# Designing a minibinder against DsrE

The target is the sulfur reduction protein DsrE from Pseudomonadota, possibly a single domain of it. The site spans helices and neighboring loops, and combines a largely nonpolar surface with several acidic side chains. The binder is a 63-residue miniprotein. All structures and binding outcomes here are computed, and none is measured.

Target sequence: MKTVLSLAAASLAFASPSAVLAQEEEMEEVVVTSDMEFPDDAVWMHSFDAYESEAGKPNGAFRRALSFIRAMEAEGVDPERVKVAIVVHGPAVFDVVNDARYGEKYEGETNQAYNNIAQLIGYGAEIWVCGVAAKYHGVGNAHLLDGVRMAPSGTVAHAELQRRGFGLNAY

Starting binder sequence: QKEKFIEENGLTEETKKFFEKLSDYEKKVLYEIVDSLSPSMRKIFKKNLPKLIEFYEKRNKSR

A model of the two together, with the target as the first chain:
């Protein structure tokens, strides 16, 4: 009494480009669980480096920082013991400016990193801009979104964060 | 929903003024964010909520 006949039907899914979608439906859910332990008294301090900017899109480093915060909460880590900072340099300085300045750089676009920055502010994250990169790109303090702060340089910002115990998250 | 949000998050009079200047969409976003938070994350967000509300309000002024 065998539903072995159902195995033969599954093999028909490989025939065509349309069957590629059906092949995706055949994938089984994979179980992933973590083996990592999280000491109750640990304080997690991590900094992220934001270099890339893509016109009209959210910033990837901000998304990674938010993903880290959510992942730590999912493991049961008290959010008060998770500290995050982001150092913004290179073209990414444009991802932390008001819409007027953003549109001067990326004609026809508004800053799409806005909601991610808002969430980072809600979590209490620090956002530092490399003053050297800002000056190079014609971005002044008045252009920065509220809550985003100017540092002398990206290397100084990272050094100051590391002095306070932040580890650079290369991811 | 406005009065409930103000009371539950303990907004000061200054913060309330900024909050009331937000668009209906921005208010809805704030309601949904706060409603979706775990108790521990809500505690952190509540401390920073005045900054977040000012962040959105200042964007409106720049338009």
């Amino acid at each position: 009494m065998k539903t072995v006949l159902s195995l033969a039907a599954a093999s028909l899914a490989f025939a065509s480009p349309s069957a590629v979608l059906a092949q995706e439906e055949e994938m089984e859910e994979v179980v992933v669980t973590s083996d990592m332990e999280f000491p109750d008294d640990a304080v997690w301090m991590h900094s992220f480096d934001a270099y890339e900017s893509e016109a009209g899109k959210p910033n990837g480093a901000f998304r990674r920082a938010l993903s880290f915060i959510r992942a730590m909460e999912a493991e049961g880590v008290d959010p008060e013991r998770v500290k995050v900072a982001i150092v913004v340099h290179g073209p990414a300085v444009f991802d932390v400016v008001n819409d007027a300045r953003y549109g001067e750089k990326y004609e026809g676009e508004t800053n799409q990193a806005y909601n991610n920055i808002a969430q980072l502010i809600g979590y209490g994250a620090e956002i530092w801009v490399c003053g050297v990169a800002a000056k190079y790109h014609g971005v002044g303090n008045a252009h920065l979104l509220d809550g985003v702060r100017m540092a002398p340089s990206g290397t100084v910002a990272h050094a100051e964060l590391q002095r306070r115990g932040f580890g650079l998250n290369a991811y | 929903q406005k009065e409930k949000f103000i009371e539950e998050n303990g907004l000061t009079e200054e913060t309330k003024k900024f909050f009331e200047k937000l668009s209906d969409y921005e208010k809805k976003v704030l309601y949904e964010i706060v409603d979706s938070l775990s108790p521990s994350m809500r505690k952190i967000f509540k401390k920073n909520l005045p900054k977040l509300i000012e962040f959105y309000e200042k964007r409106n002024k720049s338009r």

The starting binder meets the target mainly through its helix 4. Early in that helix, S40, M41, I44 and K47 face the target region around E73, P79, E80 and Y123. In the middle, binder F45, N48, L52, F55 and Y56 follow the target helix bearing Y114, A118, I121 and G122. At the far end, binder K58 pairs with target D146, and binder R59 and R63 with target D99.

Each design is made from, and compared with, the baseline, meaning the best design so far.

## 1. F45H

F45H, in helix 4, leaves predicted affinity about the same. Phenylalanine rests against target G122 and Y123, while the smaller, more polar histidine keeps only G122. This position's contact with Y123 therefore seems dispensable. The starting design remains the baseline.

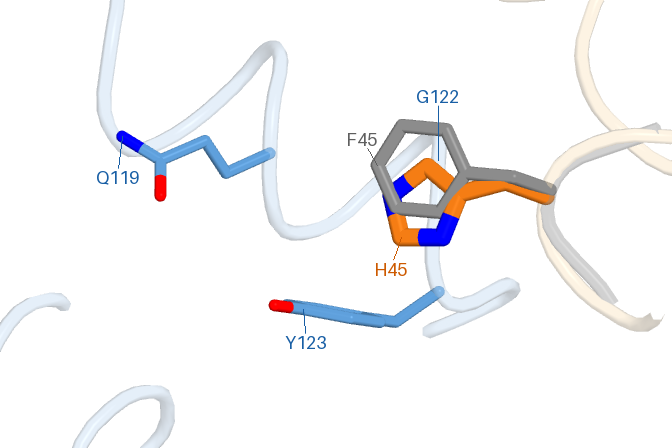
F45H, with the old side chain in gray, the new one in orange, and target Q119, G122 and Y123 in blue. The close-ups each come from a single predicted structure, whose polar contacts are dashed; only those that persist from model to model count as bonds in the text.

## 2. K58R

The helix 4 replacement K58R is computed to be neutral. Arginine lies against target D146 and forms a salt bridge with it, just as lysine does, so either positive group appears to serve. Binder Y56 loses contact with target Y114 at no evident net cost. K58 stays.

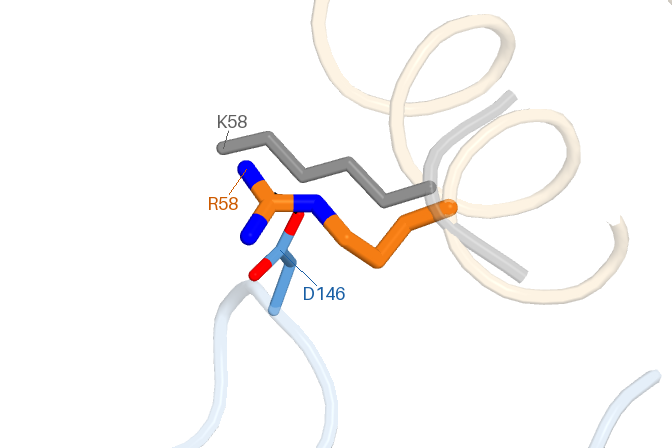
K58R beside target D146.

## 3. L52V

With L52V, predicted affinity rises sharply. Leucine, midway along helix 4, touches target A118, whereas valine meets target I121. Binder R59 also gains a hydrogen bond to the backbone of target N111. The shorter side chain may let the helix settle more closely while keeping a nonpolar contact. This design becomes the baseline.

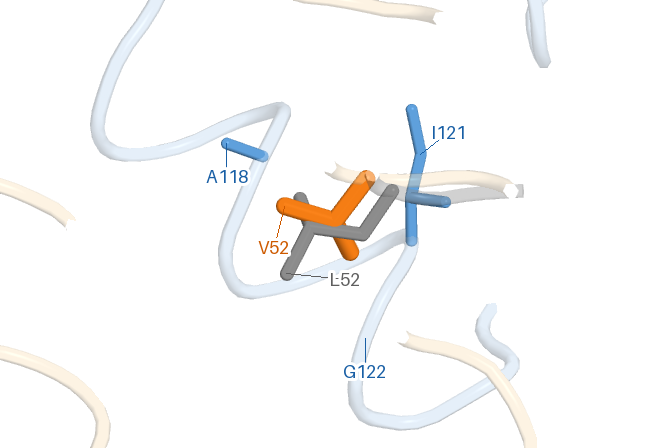
L52V among target A118, I121 and G122.

## 4. M41R/R59L

M41R/R59L is expected to be a weaker binder. Early in helix 4, R41 gains a salt bridge to target E73 and keeps Y123, but gives up methionine's contacts with I69 and P79. At the other end, L59 still touches target Y114 but loses the salt bridge to D99 and the hydrogen bond to N111. Binder E54 also comes near the like charge of target D146. Either replacement could be responsible, and neither is kept.

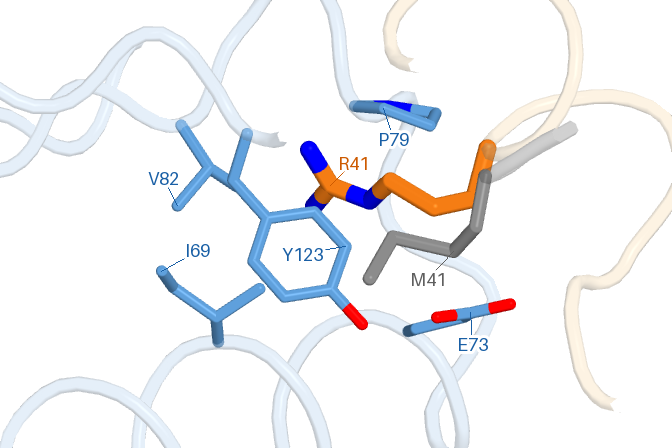
M41R with target I69, E73, P79, V82 and Y123.

## 5. I44S/F55I

I44S/F55I, both in helix 4, gives a predicted loss. S44 retains target P79 but no longer reaches E80 or Y123. I55 keeps target Y114, I121 and D146 but loses I117, A118 and L145. Elsewhere, binder V52 shifts from target I121 to A118, and binder S38 and K51 pick up target E73 and I121, respectively. Reduced nonpolar coverage at either replaced position is a plausible cause. The baseline stands.

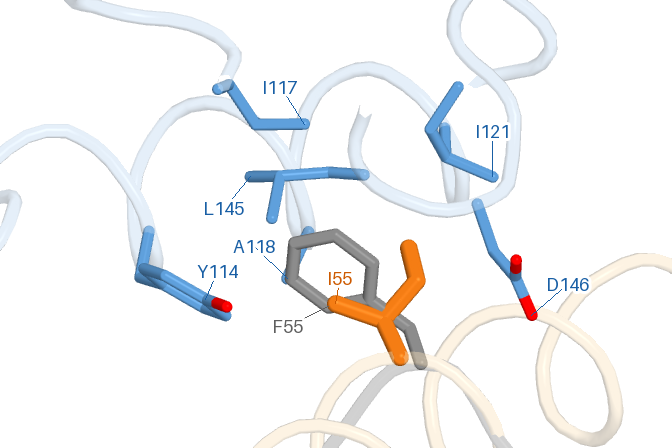
F55I surrounded by target Y114, I117, A118, I121, L145 and D146.

## 6. N48I

N48I is expected to hurt badly. In the baseline, this helix 4 asparagine sits against target G122 and hydrogen-bonds to its backbone. The variant cannot be placed reliably on the target, so its contacts are unknown. A branched, nonpolar side chain may fit poorly so close to exposed backbone. The replacement is dropped.

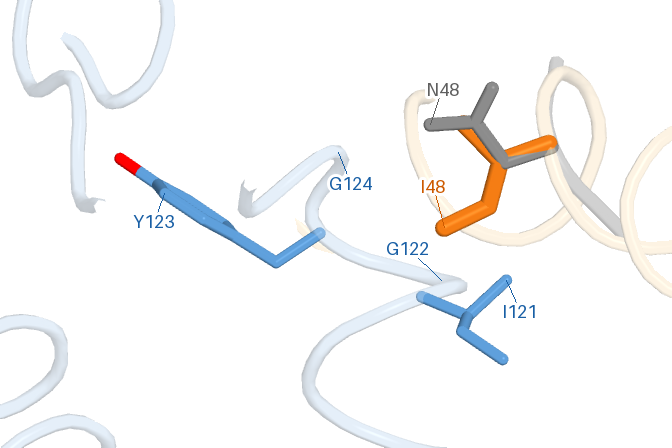
N48I laid onto the earlier design's pose, near target I121, G122, Y123 and G124.

## 7. T12S

Predicted affinity holds steady with T12S. The position lies in a binder loop, and neither threonine nor serine makes lasting contact with the target. That fits a conservative exchange away from the interface, and the baseline keeps T12.

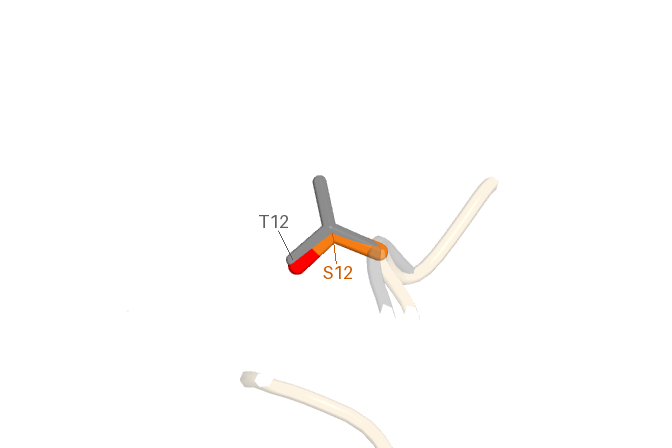
T12S, with no target residue close enough to be drawn.

## 8. R63L

R63L, at the binder's C-terminal tip, is expected to make little difference. Arginine forms a salt bridge with target D99, while leucine finds no stable partner, and binder E54 comes near the like-charged target D146. The terminal salt bridge seems to add little, perhaps because binder R59 also pairs with D99. The replacement is not carried forward.

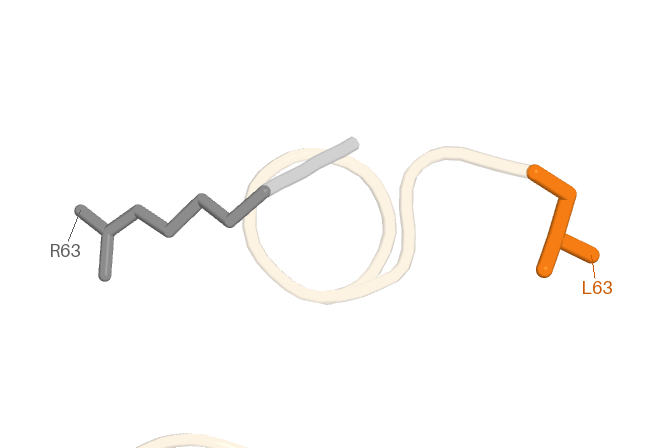
R63L with the old binder laid onto the new pose and no target residue near enough to show.

## 9. N48K

N48K brings neither a predicted gain nor a loss. Lysine stays against target G122 but lacks asparagine's hydrogen bond to the backbone. That bond is thus apparently not essential, which suggests that the trouble with isoleucine lies in its branching or lack of polarity. The baseline retains N48.

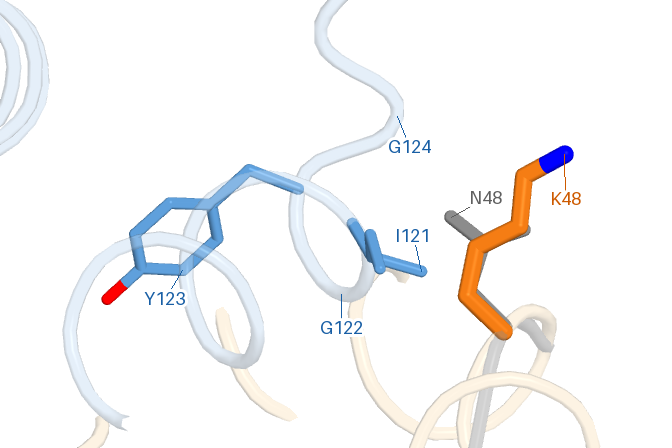
N48K next to target I121, G122, Y123 and G124.

## 10. V52M/Y56S

V52M/Y56S is computed to be highly unfavorable. In the baseline's helix 4, V52 touches target I121, and Y56 rests on target A118 and hydrogen-bonds to N115. The variant has no dependable modelled placement. Methionine may crowd a position where valine outperforms leucine, and serine may be too short to stand in for tyrosine, but the effects cannot be separated. Both are discarded.

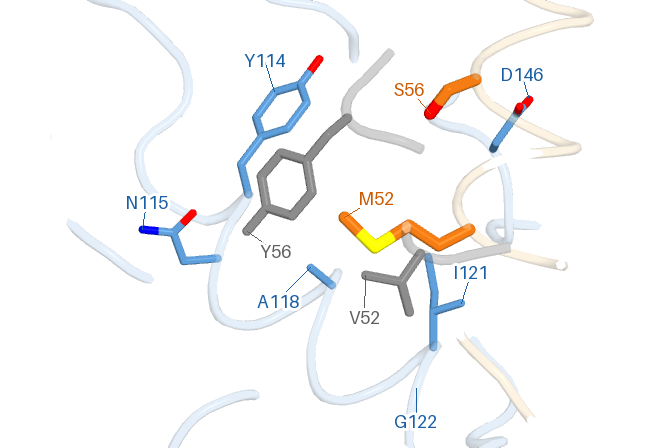
V52M/Y56S laid onto the earlier design's pose, with target Y114, N115, A118, I121, G122 and D146.

## 11. F45L/Y56M

Predicted affinity falls steeply with F45L/Y56M, in helix 4. L45 keeps target G122 but loses Q119, and M56 only grazes target Y114, giving up tyrosine's hydrogen bond to N115 and contact with A118. Binder I33 also leaves target Q119, and binder E54 nears the like-charged target D146. Both designs that remove Y56 fare very poorly, which points to the tyrosine, although neither isolates it. The baseline is unchanged.

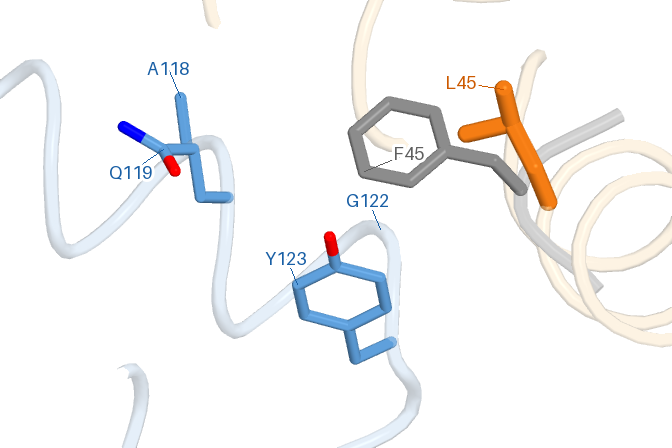
F45L with target A118, Q119, G122 and Y123.

## 12. S40V

S40V, at the start of helix 4, is expected to hurt. Serine and valine both touch target P79, but the salt bridge between binder K47 and target E80 disappears. Valine may disturb the helix's first turn or shift its seating, though the local contact alone does not explain the result. S40 stays.

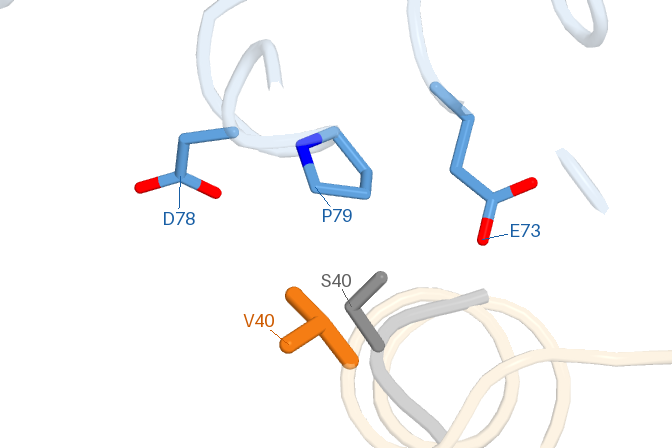
S40V near target E73, D78 and P79.

## 13. E26Q

E26Q, in helix 3, is expected to help. Neither glutamate nor glutamine has a persistent partner on the target, so the contacts do not explain the result. Removing a negative charge might suit an acidic site from a distance, but that is conjecture. E26Q joins L52V in the baseline.

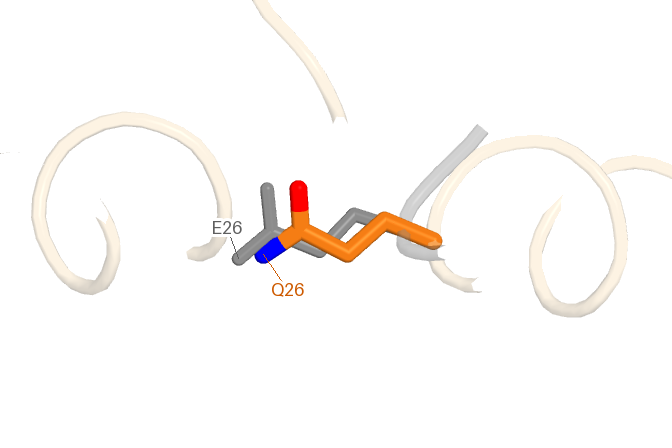
E26Q, with no target residue close enough to be drawn.

## 14. R59Y/R63Q

R59Y/R63Q is expected to be a stronger binder. Both arginines form salt bridges with target D99, whereas Y59, late in helix 4, and Q63, in the tail, lie against it and hydrogen-bond to it. Y59 keeps the contact with target Y114 but loses the bond to the N111 backbone.

Farther away, binder S36 gains side-chain and backbone hydrogen bonds to target R70, the backbone of binder S38 bonds to target E73, and binder F45 leaves target Q119. The neutral pair may improve the seating of the whole interface, though neither replacement can be credited alone. Both enter the baseline.

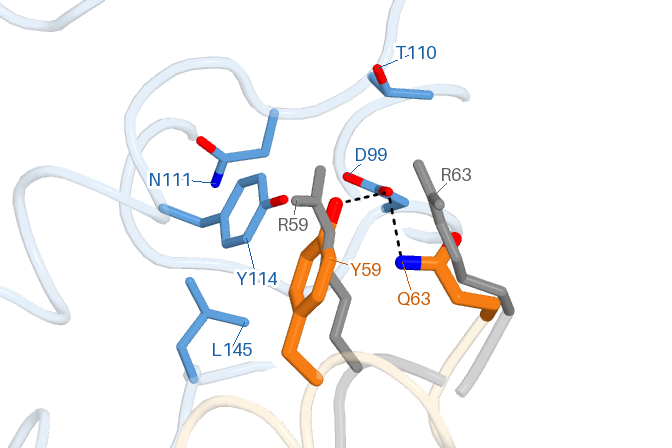
R59Y/R63Q with target D99, T110, N111, Y114 and L145.

## 15. M41Q

M41Q produces a large predicted loss. Glutamine touches target E73, P79 and Y123, as methionine does, but binder S36 loses its hydrogen bonds to target R70, and the backbone of binder S38 loses its bond to target E73. A polar amide probably suits the proline and tyrosine rings less well and may unsettle the stretch before helix 4. M41 is retained.

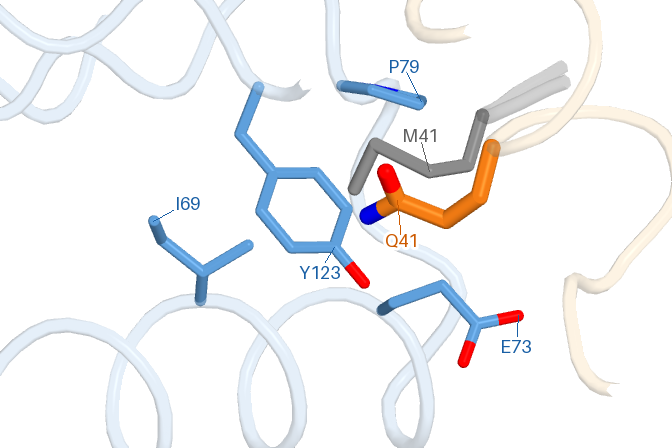
M41Q among target I69, E73, P79 and Y123.

## 16. I44G

I44G is computed to be unfavorable. Isoleucine covers target P79, E80 and Y123, while glycine merely brushes G122. Removing the side chain likely leaves a gap, and glycine's flexibility may also destabilize helix 4. The baseline keeps I44.

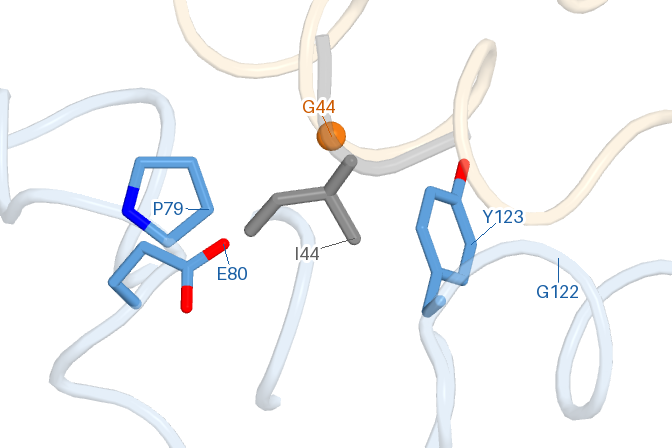
I44G with target P79, E80, G122 and Y123.

## 17. F55L

With F55L, predicted affinity falls. The phenylalanine ring spans target Y114, I117, A118, I121, L145 and D146, of which leucine reaches only A118 and D146. Binder S62 gains contact with target N98, while the backbone of binder S36 loses its bond to target R70. In line with the earlier design containing F55I, this pocket seems to prefer a broad ring to a smaller aliphatic group. F55 stays.

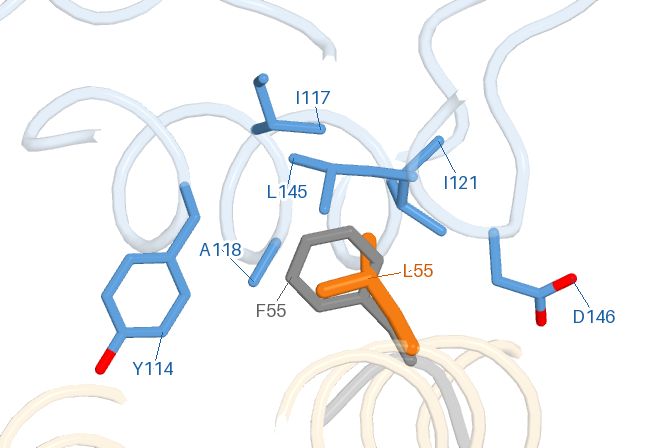
F55L surrounded by target Y114, I117, A118, I121, L145 and D146.

## 18. I44V/N48S

I44V/N48S is expected to bind about as well as the baseline. V44 keeps target P79 but loses E80 and Y123, and S48 preserves both the contact with target G122 and the hydrogen bond to its backbone. Valine may supply enough nonpolar bulk where glycine does not, although the paired replacements could also offset each other. Neither is adopted.

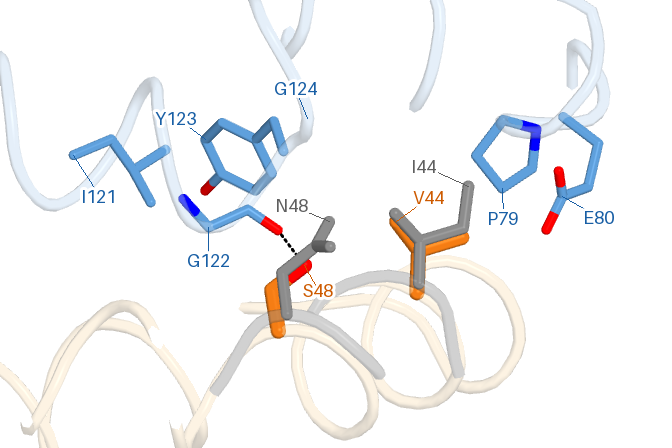
I44V/N48S with target P79, E80, I121, G122, Y123 and G124.

## 19. M41V

M41V gives a predicted loss. Valine still meets target E73, P79 and Y123, but binder I44 loses target Y123 and the backbone of binder S36 loses its bond to target R70. The penalty is smaller than with glutamine, suggesting that nonpolar character matters here, along with methionine's reach and flexibility. The replacement is not kept.

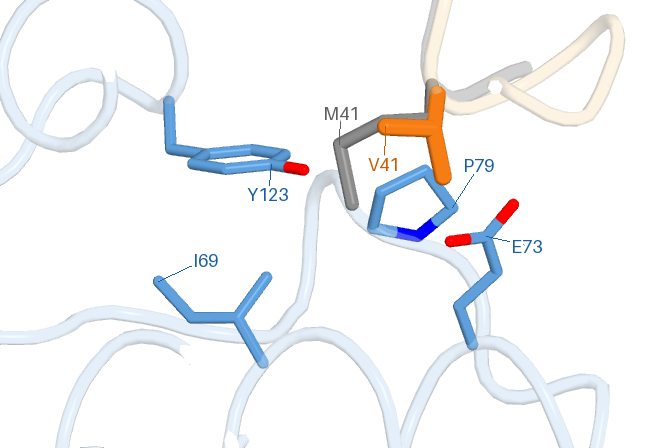
M41V among target I69, E73, P79 and Y123.

## The final design

The best design is design 14, which carries E26Q/L52V/R59Y/R63Q. It is expected to be a much stronger binder than the starting design, and its interface is modelled with confidence.

Final binder sequence: QKEKFIEENGLTEETKKFFEKLSDYQKKVLYEIVDSLSPSMRKIFKKNLPKVIEFYEKYNKSQ

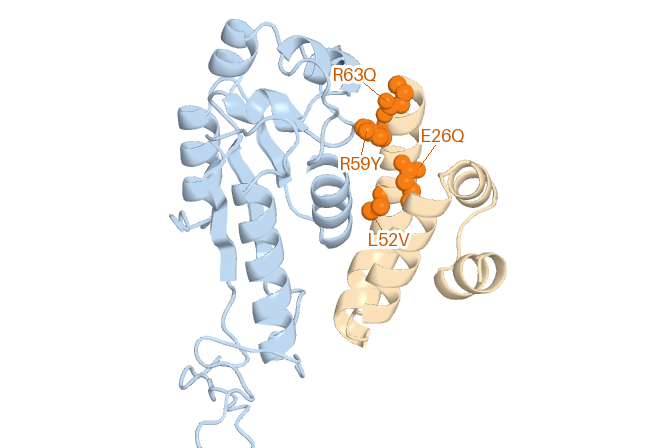
The whole final complex, with the target in pale blue, the binder in pale orange and the side chains that differ from the start as orange spheres.

## What this target wants from a binder

The predictions favor a helix with a closely fitted nonpolar face. That means a long, flexible methionine at binder position 41 against target P79 and Y123, isoleucine or perhaps valine at 44, a compact valine at 52 against target I121, and phenylalanine at 55 in the pocket between target Y114 and L145. Tyrosine at 56, bonded to target N115, also appears important, though the evidence comes only from paired replacements.

Around that face, the predictions favor polar residues. Serine is preferred to valine at binder position 40, and position 48 accepts asparagine, lysine or, alongside V44, serine. Binder Y59 and Q63 together suit target D99 better than the arginines do, so an acidic partner need not be met with a positive charge. Away from the interface, glutamine is preferred to glutamate at 26, for reasons the contacts leave open.

The replacements to avoid, by these predictions, are a polar or shortened side chain at 41, valine at 40, glycine at 44, isoleucine at 48, a smaller aliphatic group at 55 and, probably, loss of the tyrosine at 56.